Shaping a nanobody against a bacterial glutaredoxin

The binder covers a glutamate-rich, largely helical surface of a bacterial glutaredoxin, along with nearby strand residues and a loop tryptophan. The structures and binding effects described here are computed, and none comes from an experiment.

Target: MNDELKTKLDSLISQSQVMLFIKGTPEMPQCGFSARAMEMLIDAGIYFESFDILSDEDVRQGLKEYKSWPTYPQLYVKGELMGGVDIMQEMLEEGEFDELKEKLS

Starting nanobody: QVQLVESGGGLVQAGGSLRLSCGASGTVSGILKMGWYRQASGKQRELVASILRSGLTFYADSVKGRFTISRDNAKNTVYLQMNSLKPEDTAVYYCKASLDTDDGFFKYWGQGTQVTVSS

The two are predicted to dock like this:
Amino acid sequence: MNDELKTKLDSLISQSQVMLFIKGTPEMPQCGFSARAMEMLIDAGIYFESFDILSDEDVRQGLKEYKSWPTYPQLYVKGELMGGVDIMQEMLEEGEFDELKEKLS
Amino acid sequence: QVQLVESGGGLVQAGGSLRLSCGASGTVSGILKMGWYRQASGKQRELVASILRSGLTFYADSVKGRFTISRDNAKNTVYLQMNSLKPEDTAVYYCKASLDTDDGFFKYWGQGTQVTVSS
């Protein structure tokens, strides 16, 4: 991975405290997993921004490699990968989103 | 497959400290989240603390300020430092690992370690 792509990925990851990489947009999700990830954040009352990885193939492939995470959606909090939809679901079931929201305040 | 081995449990007086360890072995590269859970006799298993691969931590209200979860990425080991122990902390403590792999999402549990806090 070249340094320009790495710098771009770091900028995108840090664009918001909560940054979600998804297929599509919040208004037009293109994947059920992406829609579910957004629903969990919305239902938890957590503000987030998103990036549509279908809009940029270099980002789509580069982020999988850079963070060693092979699937989307990918959730980043304060620049750190938290995981995808399955980890988010486990966190929801265990009440950890309420604590996450408090940590972001 | 992942195997989890807990250690560090035992008997301690109220106000004392214990440090639990959970070593993960096997196909560990996919571990995203590790955590400690406890089950007191006659009660449901409850989350005590968890830590994500990113280092972000979460705690049950009953242990905040007394317990600290940490991890050693090089050893694939998670620790629970338990300070200011109370009789109500008495339980079997279980380690759990959650993995996202090419083959799916999996959860693994350790066999548990007994913690007994005497008054």

Numbering is sequential along each chain. Each round alters the current lead, initially the starting nanobody, and is compared with it. Replaced residues are the binder's.

Binder Leu32, in CDR1, rests against target Trp69 and Ile87, while Lys107, in CDR3, grazes Glu90. Do Leu32Tyr and Lys107Asn raise binding?

Prediction: They lower it sharply. No reliable complex emerges, so contacts cannot show which replacement is responsible.

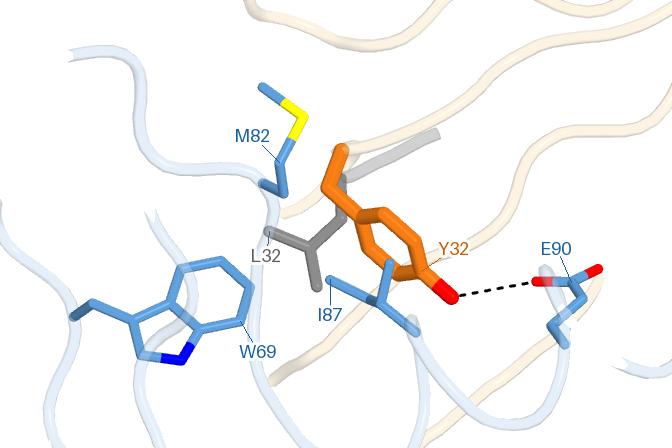
Leu32Tyr beside target Trp69 and Ile87, with the old side chain gray, the new one orange and target residues blue. Throughout, dashed lines are the polar contacts of just the one model drawn; some don't hold up in repeat predictions, and the text doesn't count them.

Arg53, in CDR2, only brushes target Lys67, Trp69 and Leu81. With Arg53Ile, would the complex be more or less stable?

Prediction: About equally stable, so the lead stays. Isoleucine just reaches Leu81, and neither side chain seems to contribute much here.

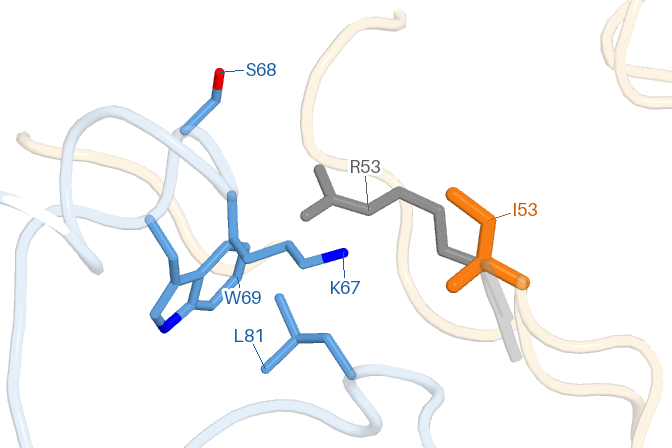
Arg53Ile near target Lys67, Trp69 and Leu81.

Phe58, in CDR2, lies against target Met91, Glu96, Glu99, Leu100 and Lys103. Does Phe58His improve or worsen binding?

Prediction: It worsens it. Histidine hydrogen-bonds to Glu99 but leaves Met91, Leu100 and Lys103. A polar ring probably suits this partly oily site less well.

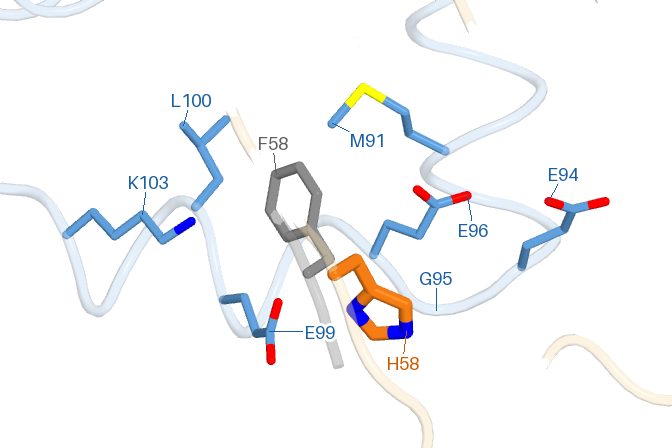
Phe58His among target Met91, Glu99, Leu100 and Lys103.

Does binding get worse or better with Leu32Phe, beside target Trp69 and Ile87, plus Phe58Leu, at the site around Leu100?

Prediction: Most likely neither, and the lead is unchanged. Phe32 adds target Leu81, Met82 and Gly83, while Leu58 gives up Met91 and Leu100. Gains and losses may cancel.

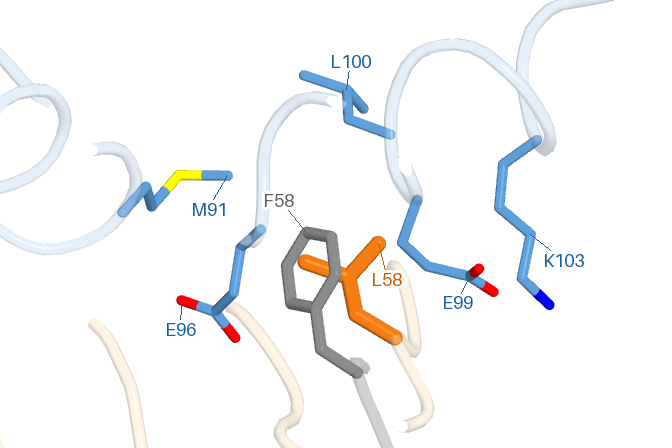
Phe58Leu near target Met91, Glu99 and Leu100.

Ser98, in CDR3, hydrogen-bonds to target Glu90. Does Ser98Gln raise binding when joined by Arg53Asn, at the interface's edge?

Prediction: No, it falls steeply, and the binder cannot be placed with confidence. Glutamine may be too long for serine's spot, though its effect is not isolated.

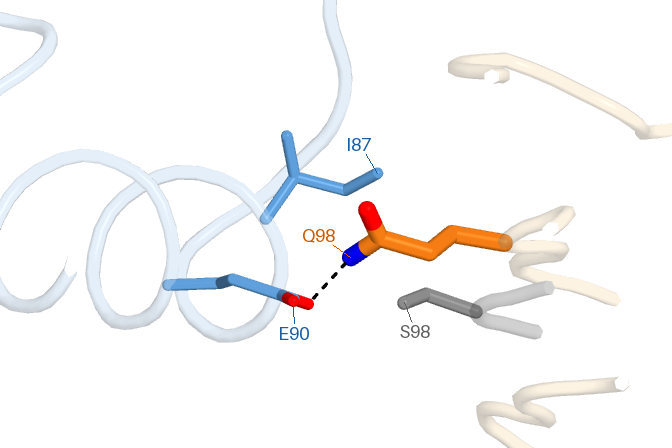
Ser98Gln beside target Ile87 and Glu90.

Phe105, in CDR3, leans on target Asp86 and Ile87. If Phe105Lys went in with Leu32Trp, next to Trp69, would the complex be more or less stable?

Prediction: Much less stable, with no dependable binding geometry. Crowding by tryptophan or loss of the phenyl ring against Ile87 could be the cause.

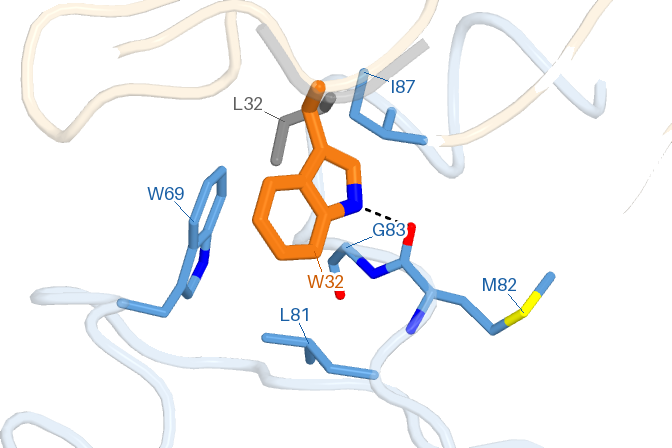
Leu32Trp near target Trp69, Met82 and Ile87.

Lys33, in CDR1, touches target Ile87 and forms salt bridges with Glu90, Glu94 and Glu96. Does Lys33Asn, paired with Leu32Trp beside Trp69, improve or worsen binding?

Prediction: It worsens it greatly, leaving the arrangement uncertain. Short, neutral asparagine cannot form those salt bridges, but tryptophan may share the blame.

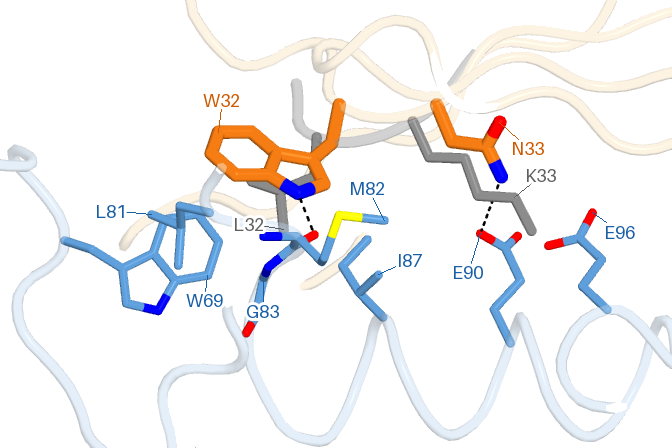
Leu32Trp and Lys33Asn facing target Trp69, Ile87, Glu90 and Glu96.

Does binding get worse or better when Phe105Asn alone replaces the ring lying against target Asp86 and Ile87?

Prediction: Worse, most likely. The new residue hydrogen-bonds through backbone with Asp86 but loses Ile87. Polar contacts, including a new salt bridge from binder Lys107 to Glu90, apparently cannot make up for that hydrophobic cover.

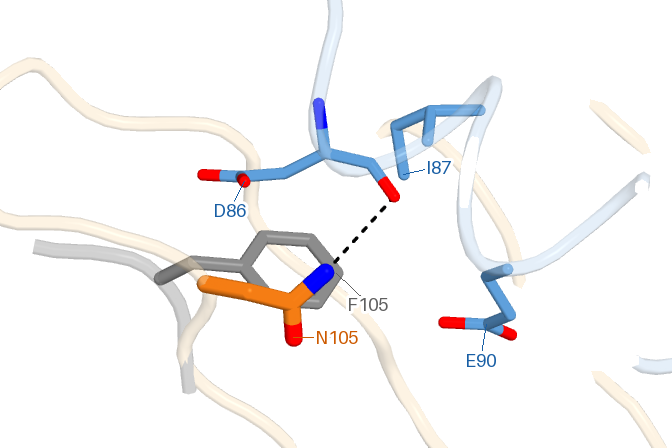
Phe105Asn beside target Asp86 and Ile87.

Do Phe105Tyr, over target Asp86 and Ile87, and Lys107Asp, near Glu90, raise binding?

Prediction: They lower it. Tyrosine keeps the ring contacts and hydrogen-bonds to Glu90, but Asp107 puts negative charge near that same glutamate. Binder Lys33 and Lys96 also lose their salt bridges to Glu94. Repulsion is a plausible cause, though untested alone.

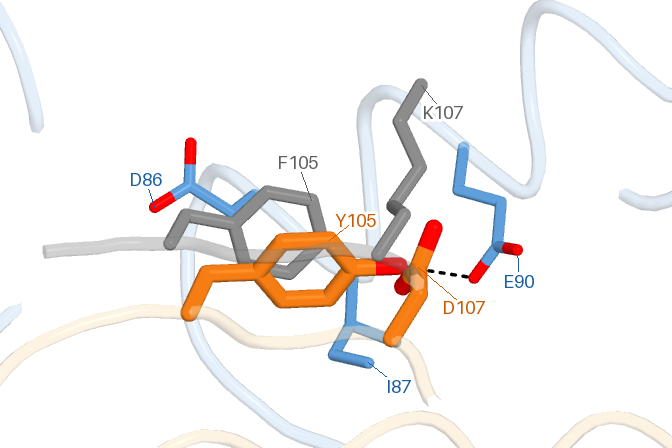
Phe105Tyr and Lys107Asp near target Asp86, Ile87 and Glu90.

Binder Leu32 and Lys33 both touch target Ile87, and the lysine pairs with glutamates. Would Leu32Phe with Lys33Tyr make the complex more or less stable?

Prediction: Far less stable, with no trustworthy model of the complex. Phe32 is tolerated alongside Leu58, so suspicion falls on the missing positive charge at 33.

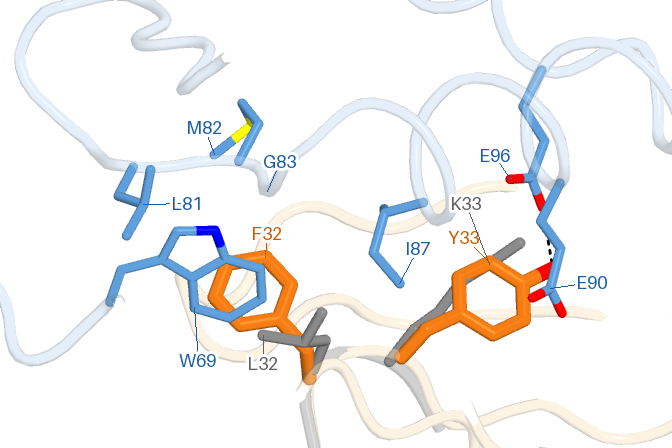
Lys33Tyr and Leu32Phe facing target Trp69, Ile87, Glu90 and Glu96.

Ser50, in CDR2, hydrogen-bonds to target Glu96. Does Ser50Arg, together with Phe105Asn over Asp86 and Ile87, improve or worsen binding?

Prediction: It worsens it markedly, and the binder's placement is unresolved. Asn105 alone costs less, suggesting that arginine adds a penalty.

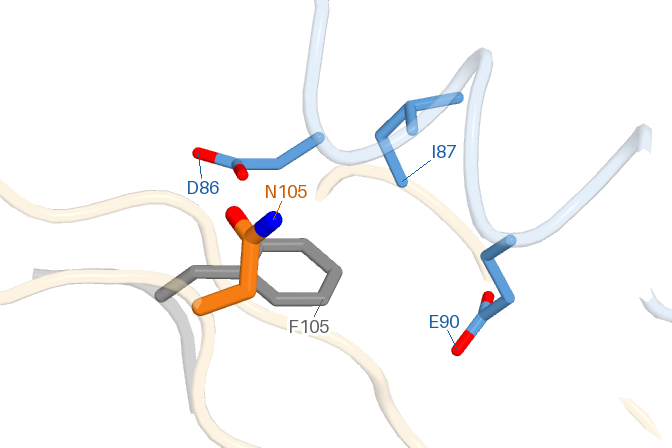
Phe105Asn near target Asp86 and Ile87, with the variant laid onto the earlier design's pose.

Ser54, in CDR2, skims target Glu80 and Leu81. Does binding get worse or better with Ser54Gly plus Leu32Ala, next to Trp69 and Ile87?

Prediction: Better, most likely, and this pair becomes the current lead. Alanine keeps both of leucine's partners, and glycine also grazes Met82. Binder Leu52 now reaches Met91, Arg53 meets Trp69, and Lys107 forms a salt bridge with Glu90. Smaller side chains may let the loops settle closer, but neither replacement can claim the gain alone.

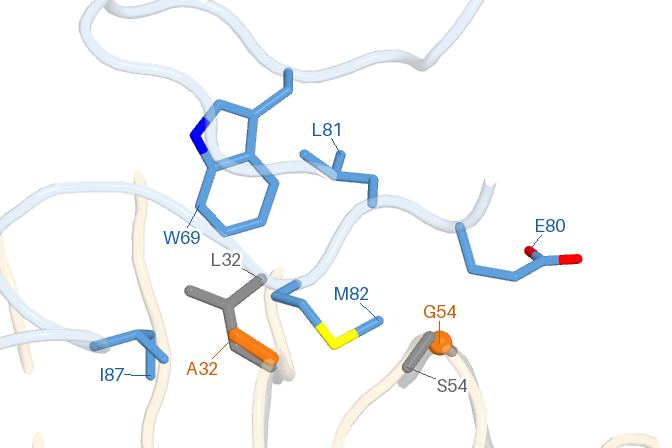
Leu32Ala and Ser54Gly near target Trp69, Glu80, Leu81 and Ile87.

Binder Ser50 hydrogen-bonds to target Glu96, and Thr57 makes a backbone hydrogen bond with Lys103. Do Ser50Arg and Thr57Ser raise binding?

Prediction: No, they reduce it heavily. Ser57 keeps the backbone bond, and arginine forms salt bridges with Glu94 and Glu96. However, binder framework residues Tyr37 and Leu47 lose hold of those glutamates, suggesting that arginine's bulk outweighs its welcome charge.

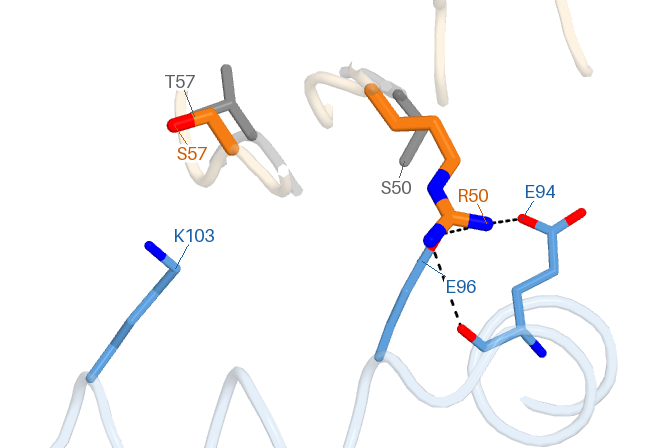
Ser50Arg and Thr57Ser near target Glu94, Glu96 and Lys103.

Binder Ser50 and Ser98 hydrogen-bond to target Glu96 and Glu90, respectively. With Ser50Asn and Ser98Thr, would the complex be more or less stable?

Prediction: Much less stable. Both hydrogen bonds survive and Asn50 adds one to Glu94, although binder Leu47 loses Glu96. These sites may be tight, but the contacts do not explain so large a drop.

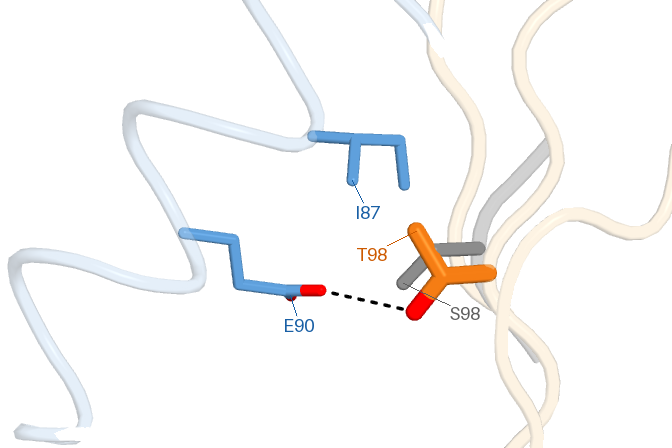
Ser98Thr beside target Ile87 and Glu90.

Asp100, in CDR3, touches target Trp69 and sits near the similarly charged Asp86. Does Asp100Trp, with Phe58Leu at the Met91 and Leu100 site, improve or worsen binding?

Prediction: It worsens it. Trp100 contacts Trp69 and Pro70, while Leu58 loses Met91 and Lys103. Binder Lys33 and Tyr37 lose their polar links to Glu94, and binder Asp61 nears Glu99 and Glu102. These shifts may outweigh the relief of repulsion at Asp86.

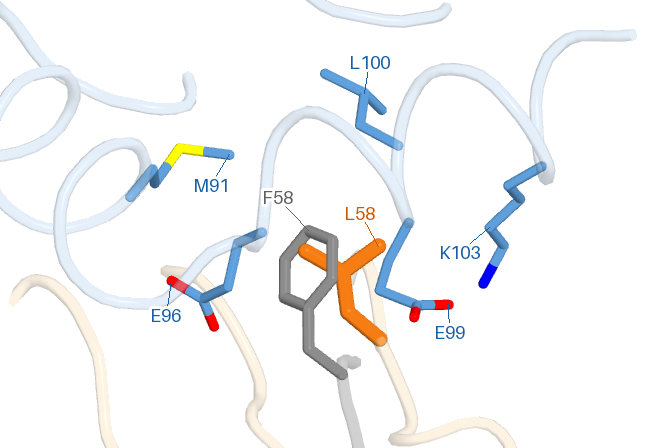
Phe58Leu among target Met91, Glu99, Leu100 and Lys103.

Leu52, in CDR2, touches target Met82 and Met91, and Phe58 also touches Met91. Does binding get worse or better with Leu52Phe and Phe58Leu?

Prediction: Much better, most likely, and the new lead carries both. Phe52 spans Met82, Ile87 and Met91, while Leu58 retains Glu96, Glu99 and Leu100. The ring plausibly fills the hydrophobic patch more fully, perhaps using room freed at 58, though neither replacement is tested alone.

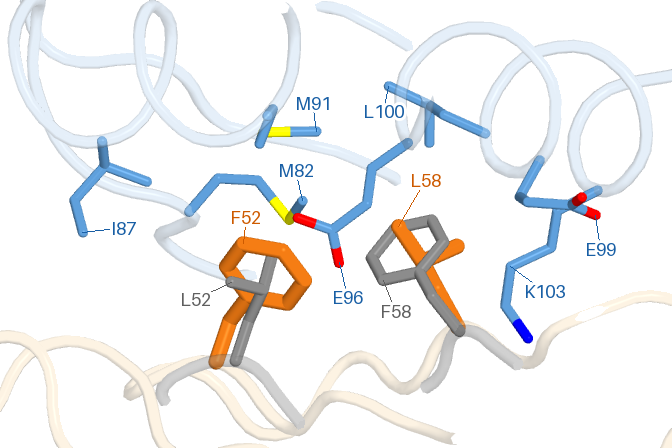
Phe58Leu and Leu52Phe around target Met82, Ile87, Met91 and Leu100.

In the current lead, Arg53 lies against target Trp69 and hydrogen-bonds to the backbone of Ser68. Does Arg53Ile raise binding here?

Prediction: It does, and it is kept. Isoleucine gives up the hydrogen bond but nestles against Trp69 and Leu81. Since it is neutral in the starting nanobody, the intervening replacements probably position it to use this nonpolar surface.

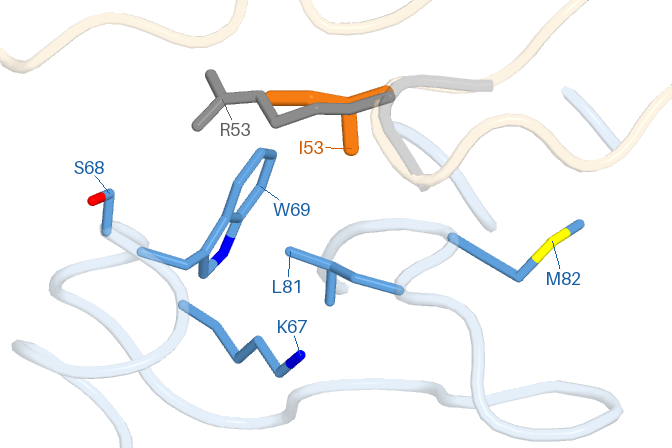
Arg53Ile near target Ser68, Trp69 and Leu81.

The best design overall combines Leu32Ala, Leu52Phe, Arg53Ile, Ser54Gly and Phe58Leu. Its interface is confidently modelled, and its predicted binding is far better than the starting nanobody's.

Final nanobody: QVQLVESGGGLVQAGGSLRLSCGASGTVSGIAKMGWYRQASGKQRELVASIFIGGLTLYADSVKGRFTISRDNAKNTVYLQMNSLKPEDTAVYYCKASLDTDDGFFKYWGQGTQVTVSS

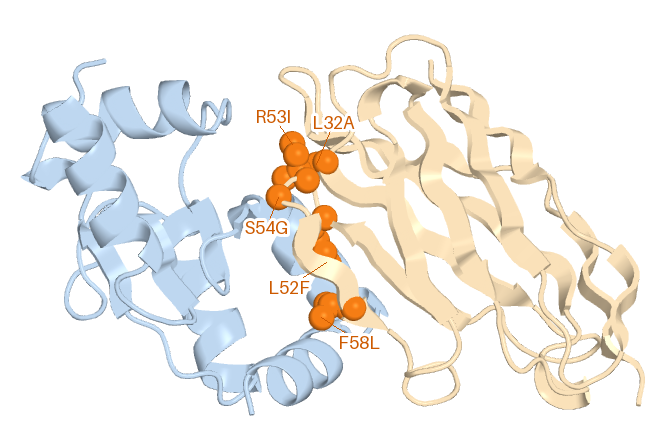
The whole final complex, with the target pale blue, the binder pale orange and side chains that differ from the start as orange spheres.

What does this target want from a binder? The predictions favor hydrophobic cover for its Trp69, Leu81, Met82, Ile87, Met91 and Leu100. On the binder, that means phenylalanine at 52 and 105, isoleucine at 53 and leucine at 58. These work alongside small residues at 32 and 54, with Gly54 forming a backbone hydrogen bond to target Leu81.

For target Glu90, Glu94 and Glu96, the predictions favor keeping binder Lys33, Lys96 and Lys107 for charge pairing, Ser50 and Ser98 as compact hydrogen-bond donors, and Tyr37 and Leu47 as framework support. They disfavor histidine at 58 and asparagine at 105. On evidence from paired replacements only, they also disfavor losing Lys33, enlarging either serine, tyrosine or tryptophan at 32, and an acid at 107. An extra hydrogen bond or salt bridge is not expected to help if it disturbs the fit around it.